# Substitutions in a nanobody against an HPr family phosphocarrier protein

A glutamate on the target's first strand sat at the centre of the site, touched by all three binding loops of the starting nanobody. The target was an HPr family phosphocarrier protein from a Deltaproteobacteria bacterium. All structures and binding effects described here were computed, and none was measured experimentally.

Target sequence: MQTIERELTVLNKFGLHARSAATIVKELNKYKSKVVLKKGDAVVDGKSILDIITLNCPKGSRIVAEITGEDAADAIKALTELFANRFGEE

Starting nanobody: QVQLVETGGGLVQAGGSLRLSCAASGRTDSGLYYAWFRQAPGTEREFVALIRGGDRTEYADSVKGRFVISRDNDKNMAYLQMNSLKSEDTAIYYCGAAEFIVINSNVKESDFDYWGQGTQVTVSS

Backbone model:
């Protein structure tokens, strides 16, 4: 079983907030893989809106996603695209 | 498409130091993973160092405590500071890069998608 790591940058104007966190969780729930998001010492469940908000990620924040599971490659691809497209926000 | 160019190689006396640089250009997403590998004549390319997310680092046993990998994401640069050089460090040093990495297995050449042309490091006794 492999764990895939990818560093991601928050590019949207308002950062990871209730709407963008909900967008992330909605997408990640399509996948069976476990998703952990890390910033500094903080480690949170990437499938929990509240956890993502508590990570405190304004625009410019760099975070690390670690994804484990059979569909991890598909999950990281989807997550990367969400970050690149700024979660459909400004 | 990412292009990598290594610089900083050369001839150095045993016990000396060199700093290698790797410049990345082209289409880069935020956060490339950089690794250094090296190849001496008659051998396979071997892992030297990797810089992970959050600036975590991994090293081959043969270089631990002597080499330091670092990066500057704003400049799309990676570096390898090589100290206390030995004749056994003589090799062509290659910079490799990837958009994501597998972290629960040994670091392998096949984990990296982009490679530079290499820079020669020669350590004389």
């Amino acid at each position: 079983m492999q764990t895939i790591e990818r560093e991601l940058t928050v590019l949207n104007k308002f950062g990871l907030h209730a709407r963008s966190a909900a967008t992330i969780v909605k997408e990640l729930n399509k996948y069976k893989s476990k998703v952990v998001l890390k910033k500094g010492d903080a480690v949170v469940d990437g499938k929990s809106i509240l956890d993502i908000i508590t990570l405190n990620c304004p625009k410019g924040s760099r975070i690390v996603a670690e994804i484990t599971g059979e569909d991890a490659a598909d999950a990281i691809k989807a997550l990367t695209e969400l970050f690149a497209n700024r979660f459909g926000e400004e | 498409q990412v292009q990598l160019v290594e610089t900083g190689g050369g001839l150095v006396q045993a016990g000396g130091s060199l700093r290698l640089s790797c410049a990345a250009s082209g289409r880069t997403d935020s956060g490339l993973y950089y690794a250094w590998f090296r190849q001496a004549p008659g051998t396979e390319r071997e892992f030297v160092a990797l810089i992970r997310g959050g600036d975590r680092t991994e090293y081959a046993d043969s270089v631990k405590g002597r080499f330091v990998i670092s990066r500057d994401n704003d400049k799309n640069m990676a570096y390898l500071q090589m100290n206390s050089l030995k004749s056994e460090d003589t090799a062509i040093y290659y910079c490799g890069a990837a958009e994501f990495i597998v972290i629960n297995s040994n670091v392998k050449e096949s984990d990296f998608d982009y490679w530079g042309q290499g820079t020669q490091v020669t350590v004389s006794s």

That glutamate, target E5, formed a salt bridge with binder R52 and a hydrogen bond with binder Y33. The nanobody's CDR3 loop paired backbone to backbone with target T3 and E5, while CDR1, CDR2 and framework R71 reached target E7. Each mutant was built on the best design so far and compared with it.

## G53L/N104D

In CDR2, the G53 backbone hydrogen-bonded to target E5, and in CDR3, N104 bonded to the backbone of target M1 and T3. Predicted affinity fell. L53 lay against target E7 without the E5 bond, D104 bonded only to T3, and binder Y33 lost its bonds to the target backbone. Either substitution could have been responsible.

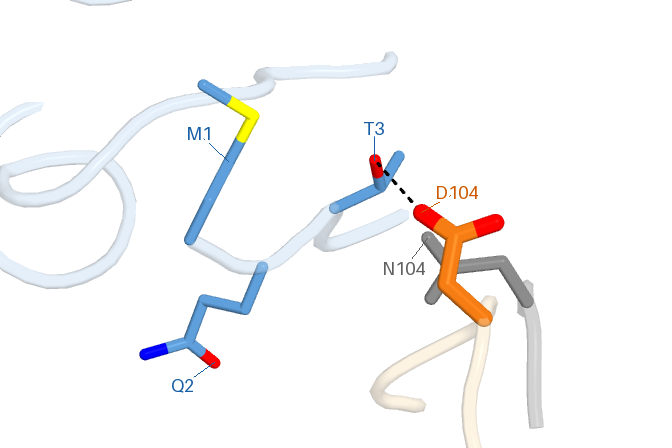
N104D, with the old side chain in gray, the new one in orange, and target M1, Q2 and T3 in blue. These views use one predicted model apiece and draw its polar contacts as dashes; the discussion ignores those that don't recur across predictions.

## I103M

CDR3 residue I103 paired with the backbone of target T3 and rested against T3, E5 and E66. The mutant was predicted to bind more weakly. Methionine made the same contacts, so these did not explain the result. Isoleucine's β-branched shape may have better supported an extended backbone.

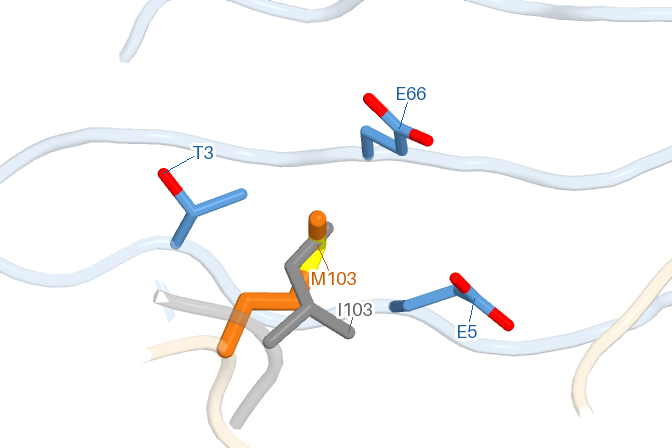
I103M beside target T3, E5 and E66.

## Y33F/V102D

Y33 in CDR1 hydrogen-bonded to target E5 and the backbone of R6 and E7, while V102 in CDR3 touched target Q2. Predicted binding was weaker. F33 still lay against target E5 and R6 but, lacking a hydroxyl, lost the hydrogen bonds. D102 gained a bond to the target T3 backbone. The missing hydroxyl was a plausible cause, though it was not tested alone.

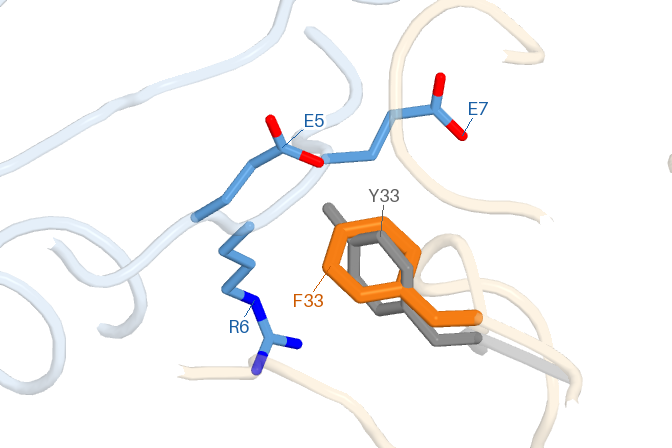
Y33F with target E5, R6 and E7.

## G53L

This time G53, whose backbone bonded to target E5, was replaced by itself. The substitution was predicted to impair binding. Leucine touched target E7 and V64, but the E5 bond disappeared. Target E7 gained a bond from binder G31 while losing its links to binder Y33, G54 and R71. The added packing apparently did not repay the lost polar contacts.

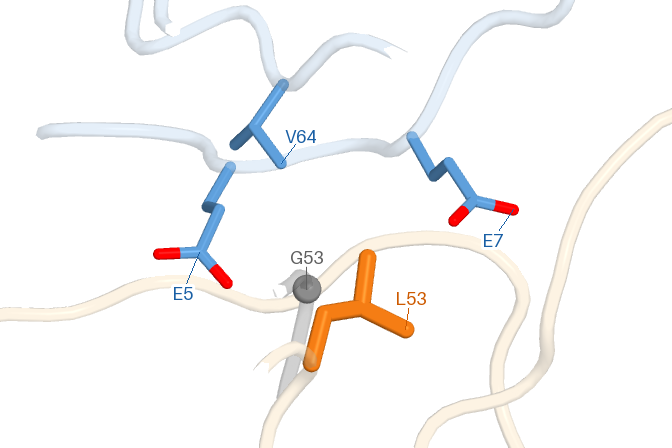
G53L near target E5, E7 and V64.

## R52Q/G53D/I101K

All three original residues held target E5, R52 through its salt bridge and G53 and I101 through their backbones. Predicted affinity fell sharply, and the nanobody could not be placed reliably on the target. Removing a positive charge and adding a negative one beside the glutamate may have contributed, but the effects could not be separated.

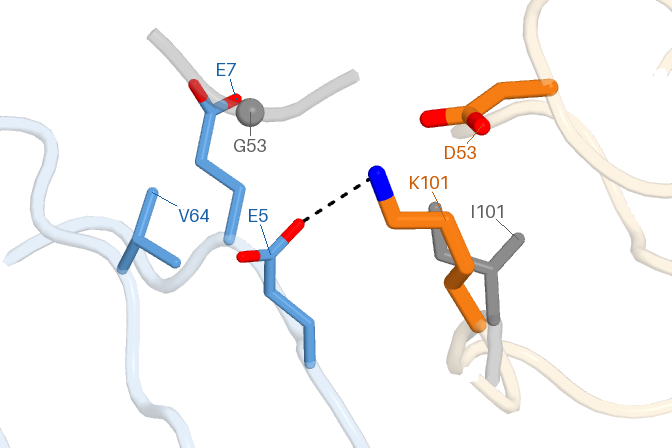
I101K and G53D with target E5, E7 and V64.

## Y33F/G54V

Y33 bonded along target E5, R6 and E7, and the backbone of G54 in CDR2 bonded to E7. This mutant was predicted to bind far more weakly, with no dependable bound arrangement. Valine may have restricted a turn that glycine allowed, compounding the loss of the tyrosine hydroxyl.

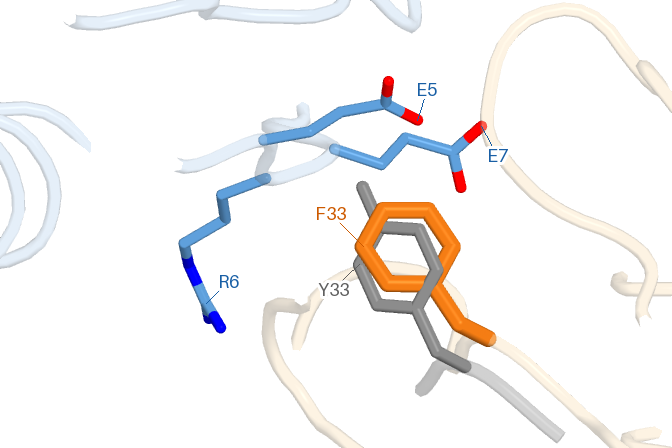
Y33F alongside target E5, R6 and E7.

## S30Y/E99D

S30 in CDR1 hydrogen-bonded to target T9, while E99 in CDR3 only grazed target R6. Predicted affinity was about the same, and neither substitution was kept. Y30 reached target T80, E81 and A84, and both new residues bonded to target R6 through their backbones. These gains may simply have offset the lost T9 bond.

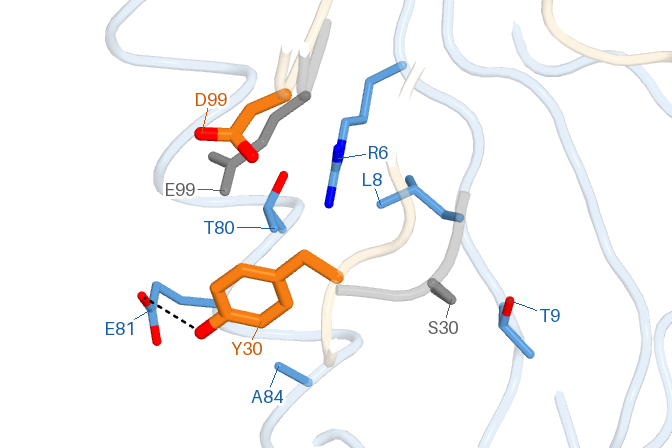
S30Y and E99D among target R6, L8, T9, T80, E81 and A84.

## F100S

The ring of F100 in CDR3 lay against target I4 and R6. Predicted binding hardly changed, and phenylalanine stayed. Serine still touched R6 but no longer reached I4, which suggested that the ring contributed little overall.

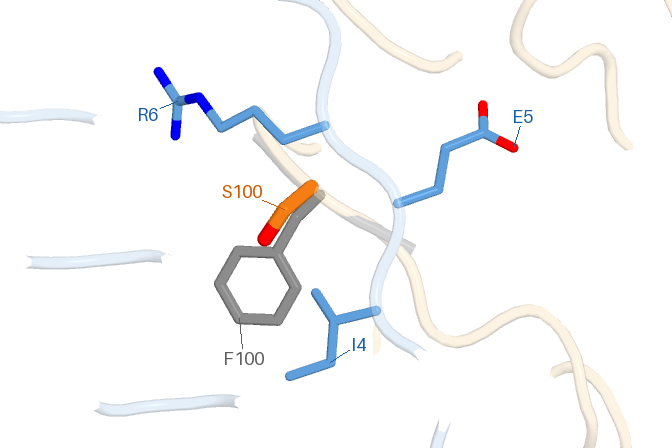
F100S next to target I4, E5 and R6.

## D29F

D29 in CDR1 had no lasting contact with the target. Replacing it left predicted affinity essentially level, so the substitution was not carried forward. F29 merely brushed target R6, probably burying too little surface to matter.

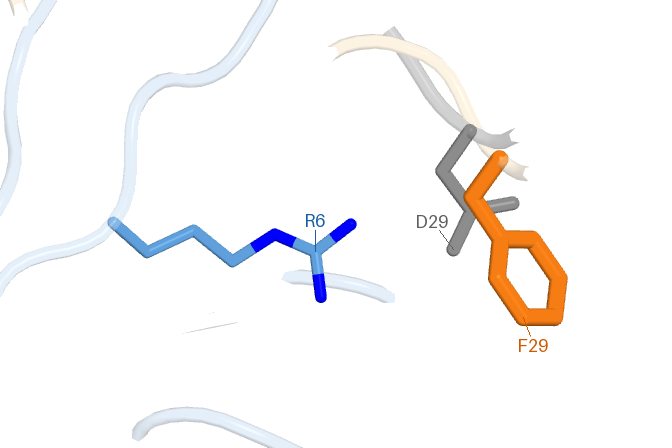
D29F near target R6.

## D29W/I101N

D29 lacked a steady partner, whereas I101 in CDR3 packed against target E5 and paired with its backbone. Together the substitutions were predicted to impair binding. W29 reached target T80 and E81, and N101 kept the pairing and added a hydrogen bond to E5. However, binder Y33 lost its hold on target E5 and its bond to the R6 backbone. Asparagine may have competed with the tyrosine for the glutamate.

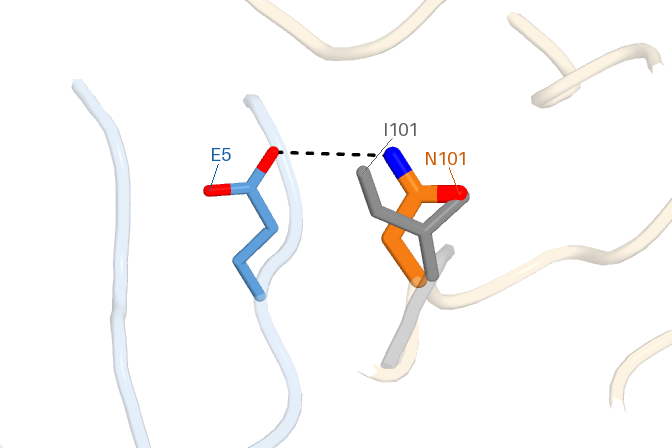
I101N beside target E5.

## G31K/R52K/N104T

G31 in CDR1 skimmed target E7, R52 formed the salt bridge to target E5, and N104 bonded to the target's N-terminal backbone. Predicted binding was much weaker, and no trustworthy complex emerged. Lysine preserved the charge at position 52 but may not have matched arginine's reach and geometry. The other substitutions could equally have mattered.

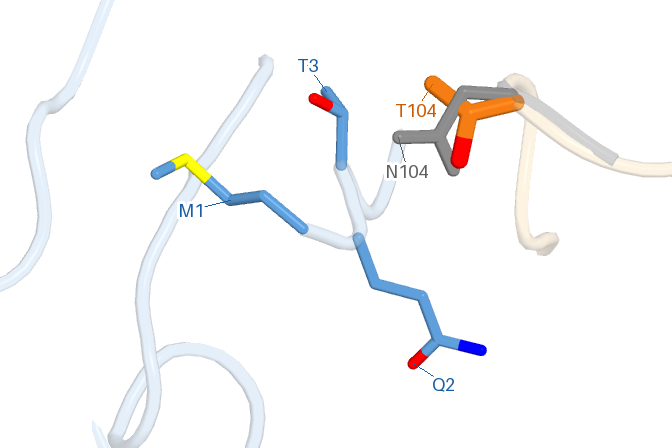
N104T with target M1, Q2 and T3.

## G31R/Y33F

G31 made only glancing contact with target E7, close to where binder Y33 bonded to the strand. A large fall in predicted affinity followed, leaving no reliable structure to inspect. Every mutant containing Y33F had now fared worse, which pointed toward the hydroxyl without isolating it.

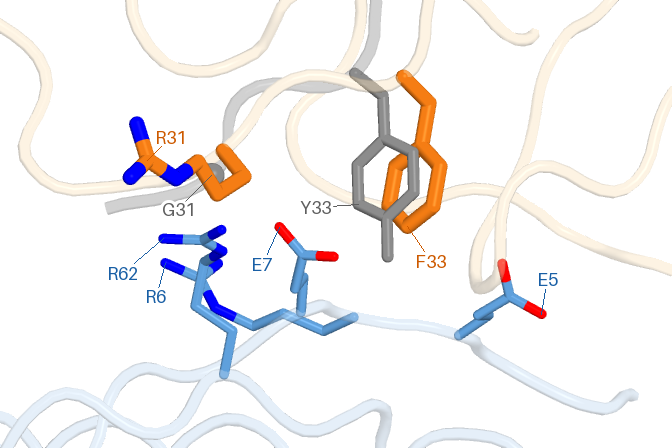
Y33F and G31R near target E5, R6, E7 and R62.

## V102Y

V102 sat between the backbone-paired residues of CDR3 and touched target Q2. The mutant was predicted to bind more tightly and became the best design so far. Y102 kept the Q2 contact and extended to target I4. Its ring probably covered hydrophobic surface that valine was too short to reach.

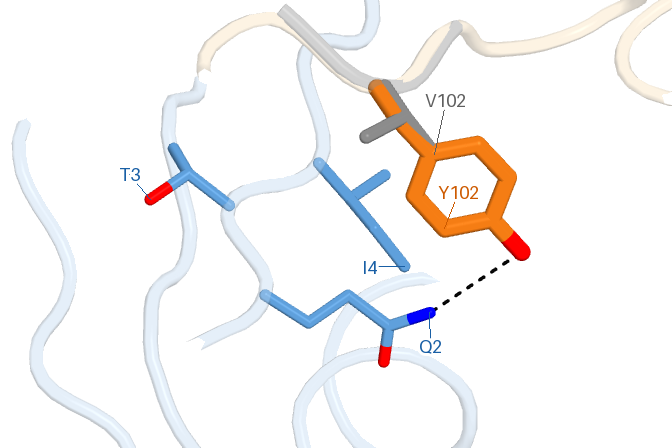
V102Y beside target Q2, T3 and I4.

## G53D

In the design carrying Y102, the G53 backbone still bonded to target E5. With aspartate there, predicted affinity fell. D53 retained that bond and touched target V64, but its carboxylate sat close to that of E5, and binder R71 lost its salt bridge to target E7. Charge repulsion was a likely cause.

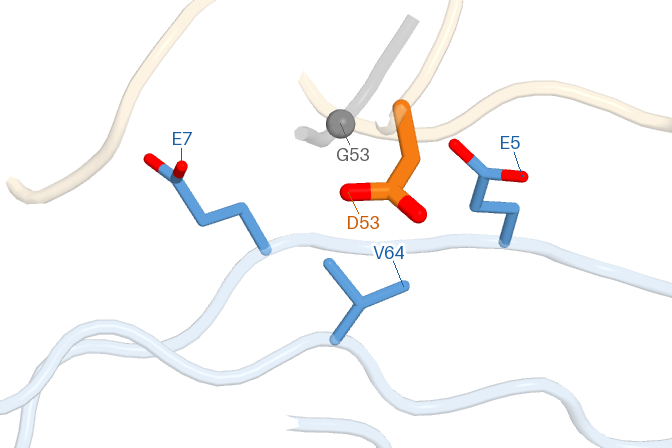
G53D among target E5, E7 and V64.

## Y33L

Y33 rested on target E5 and R6 and hydrogen-bonded to E5 and the neighbouring backbone. Leucine was predicted to impair binding severely. L33 scarcely reached target E5 and made none of those bonds. This single substitution showed the importance of the tyrosine in the predictions, probably for both its ring and its hydroxyl.

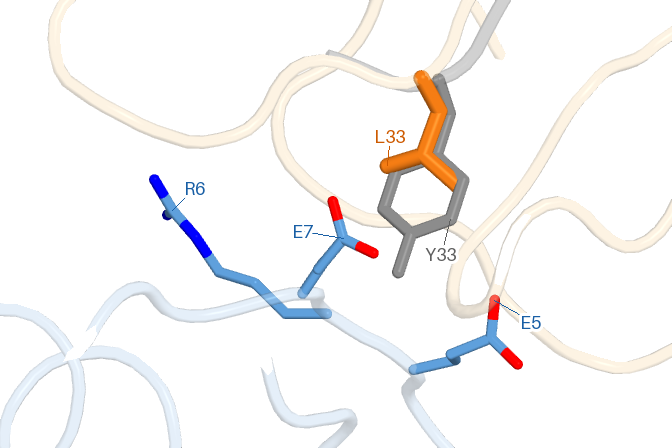
Y33L with target E5, R6 and E7.

## G31R/G53V

G31 lightly touched target R6 and E7, and the G53 backbone bonded to target E5. Predicted affinity rose, and both substitutions joined Y102 in the best design so far.

R31 formed a salt bridge and a backbone hydrogen bond with target E7, and lay against target R62 despite their like charges. V53 also packed against E7, while binder D29 and S30 gained bonds to target T9 and E7, respectively. Binder R71 lost its salt bridge, and Y33 its bonds to the target backbone. R31 may have taken over as the partner of E7, making a side chain at position 53 affordable, but neither substitution was tested alone.

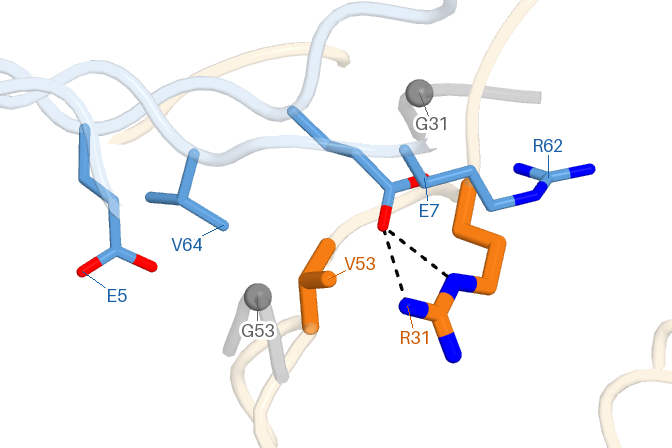
G31R and G53V with target E5, E7, R62 and V64.

## I101V/N106P/K108R

I101 paired with the backbone of target E5, while N106 and K108, further along CDR3, had no persistent target contacts. Predicted binding was stronger, and all three substitutions were kept. V101 preserved the pairing, P106 and R108 found no steady partners, and binder Y33 regained its bond to the target E7 backbone. The contacts explained little else. Proline may have stiffened the loop, though no single substitution could be credited.

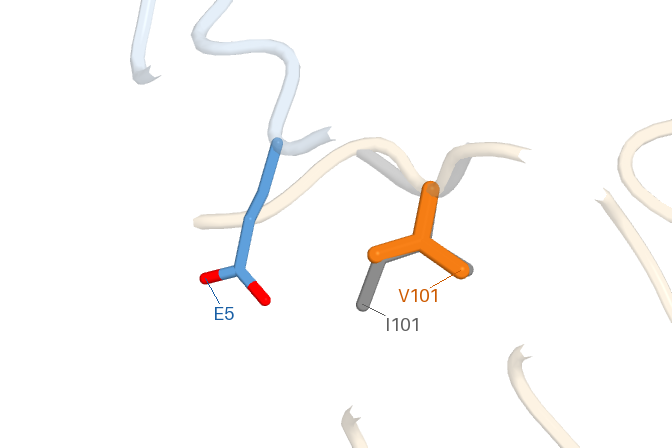
I101V next to target E5.

## The final design

The best design overall carried G31R/G53V/I101V/V102Y/N106P/K108R. It was predicted to bind far more tightly than the starting nanobody, and its interface was modelled with confidence.

Final sequence: QVQLVETGGGLVQAGGSLRLSCAASGRTDSRLYYAWFRQAPGTEREFVALIRVGDRTEYADSVKGRFVISRDNDKNMAYLQMNSLKSEDTAIYYCGAAEFVYINSPVRESDFDYWGQGTQVTVSS

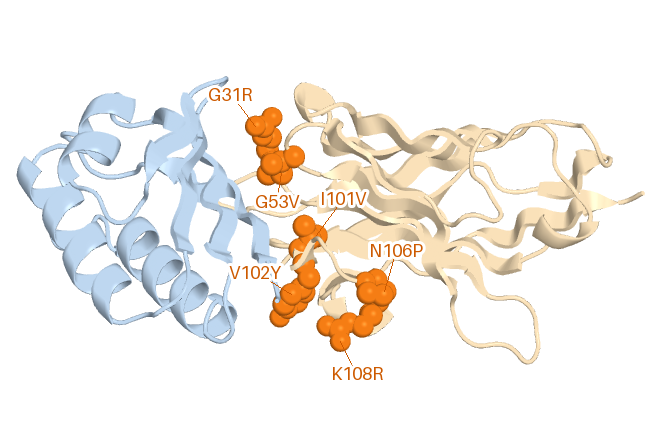
The final complex, with the target in pale blue, the binder in pale orange, and side chains that differ from the start as orange spheres.

## What this target wants from a binder

The predictions favored a binder that followed the target strand from Q2 to T9 and gave both of its glutamates a positive partner. Binder R52 served target E5, and binder R31, introduced together with V53, served target E7. Tyrosine at binder position 33 was the clearest side-chain preference, combining packing with hydrogen bonds.

In CDR3, the predictions favored β-branched hydrophobic residues at positions 101 and 103, where the backbones paired, and a tyrosine at 102 to cover target Q2 and I4. Binder positions 29, 30 and 100 tolerated some change without predicted gain.

Changes to avoid were replacing binder Y33, putting aspartate or leucine at position 53, and putting methionine at 103. Mutants that altered binder R52, G54 or N104 also had weaker predicted binding, though always alongside other substitutions. Extra contacts out toward target T80 and E81 came with no net predicted benefit.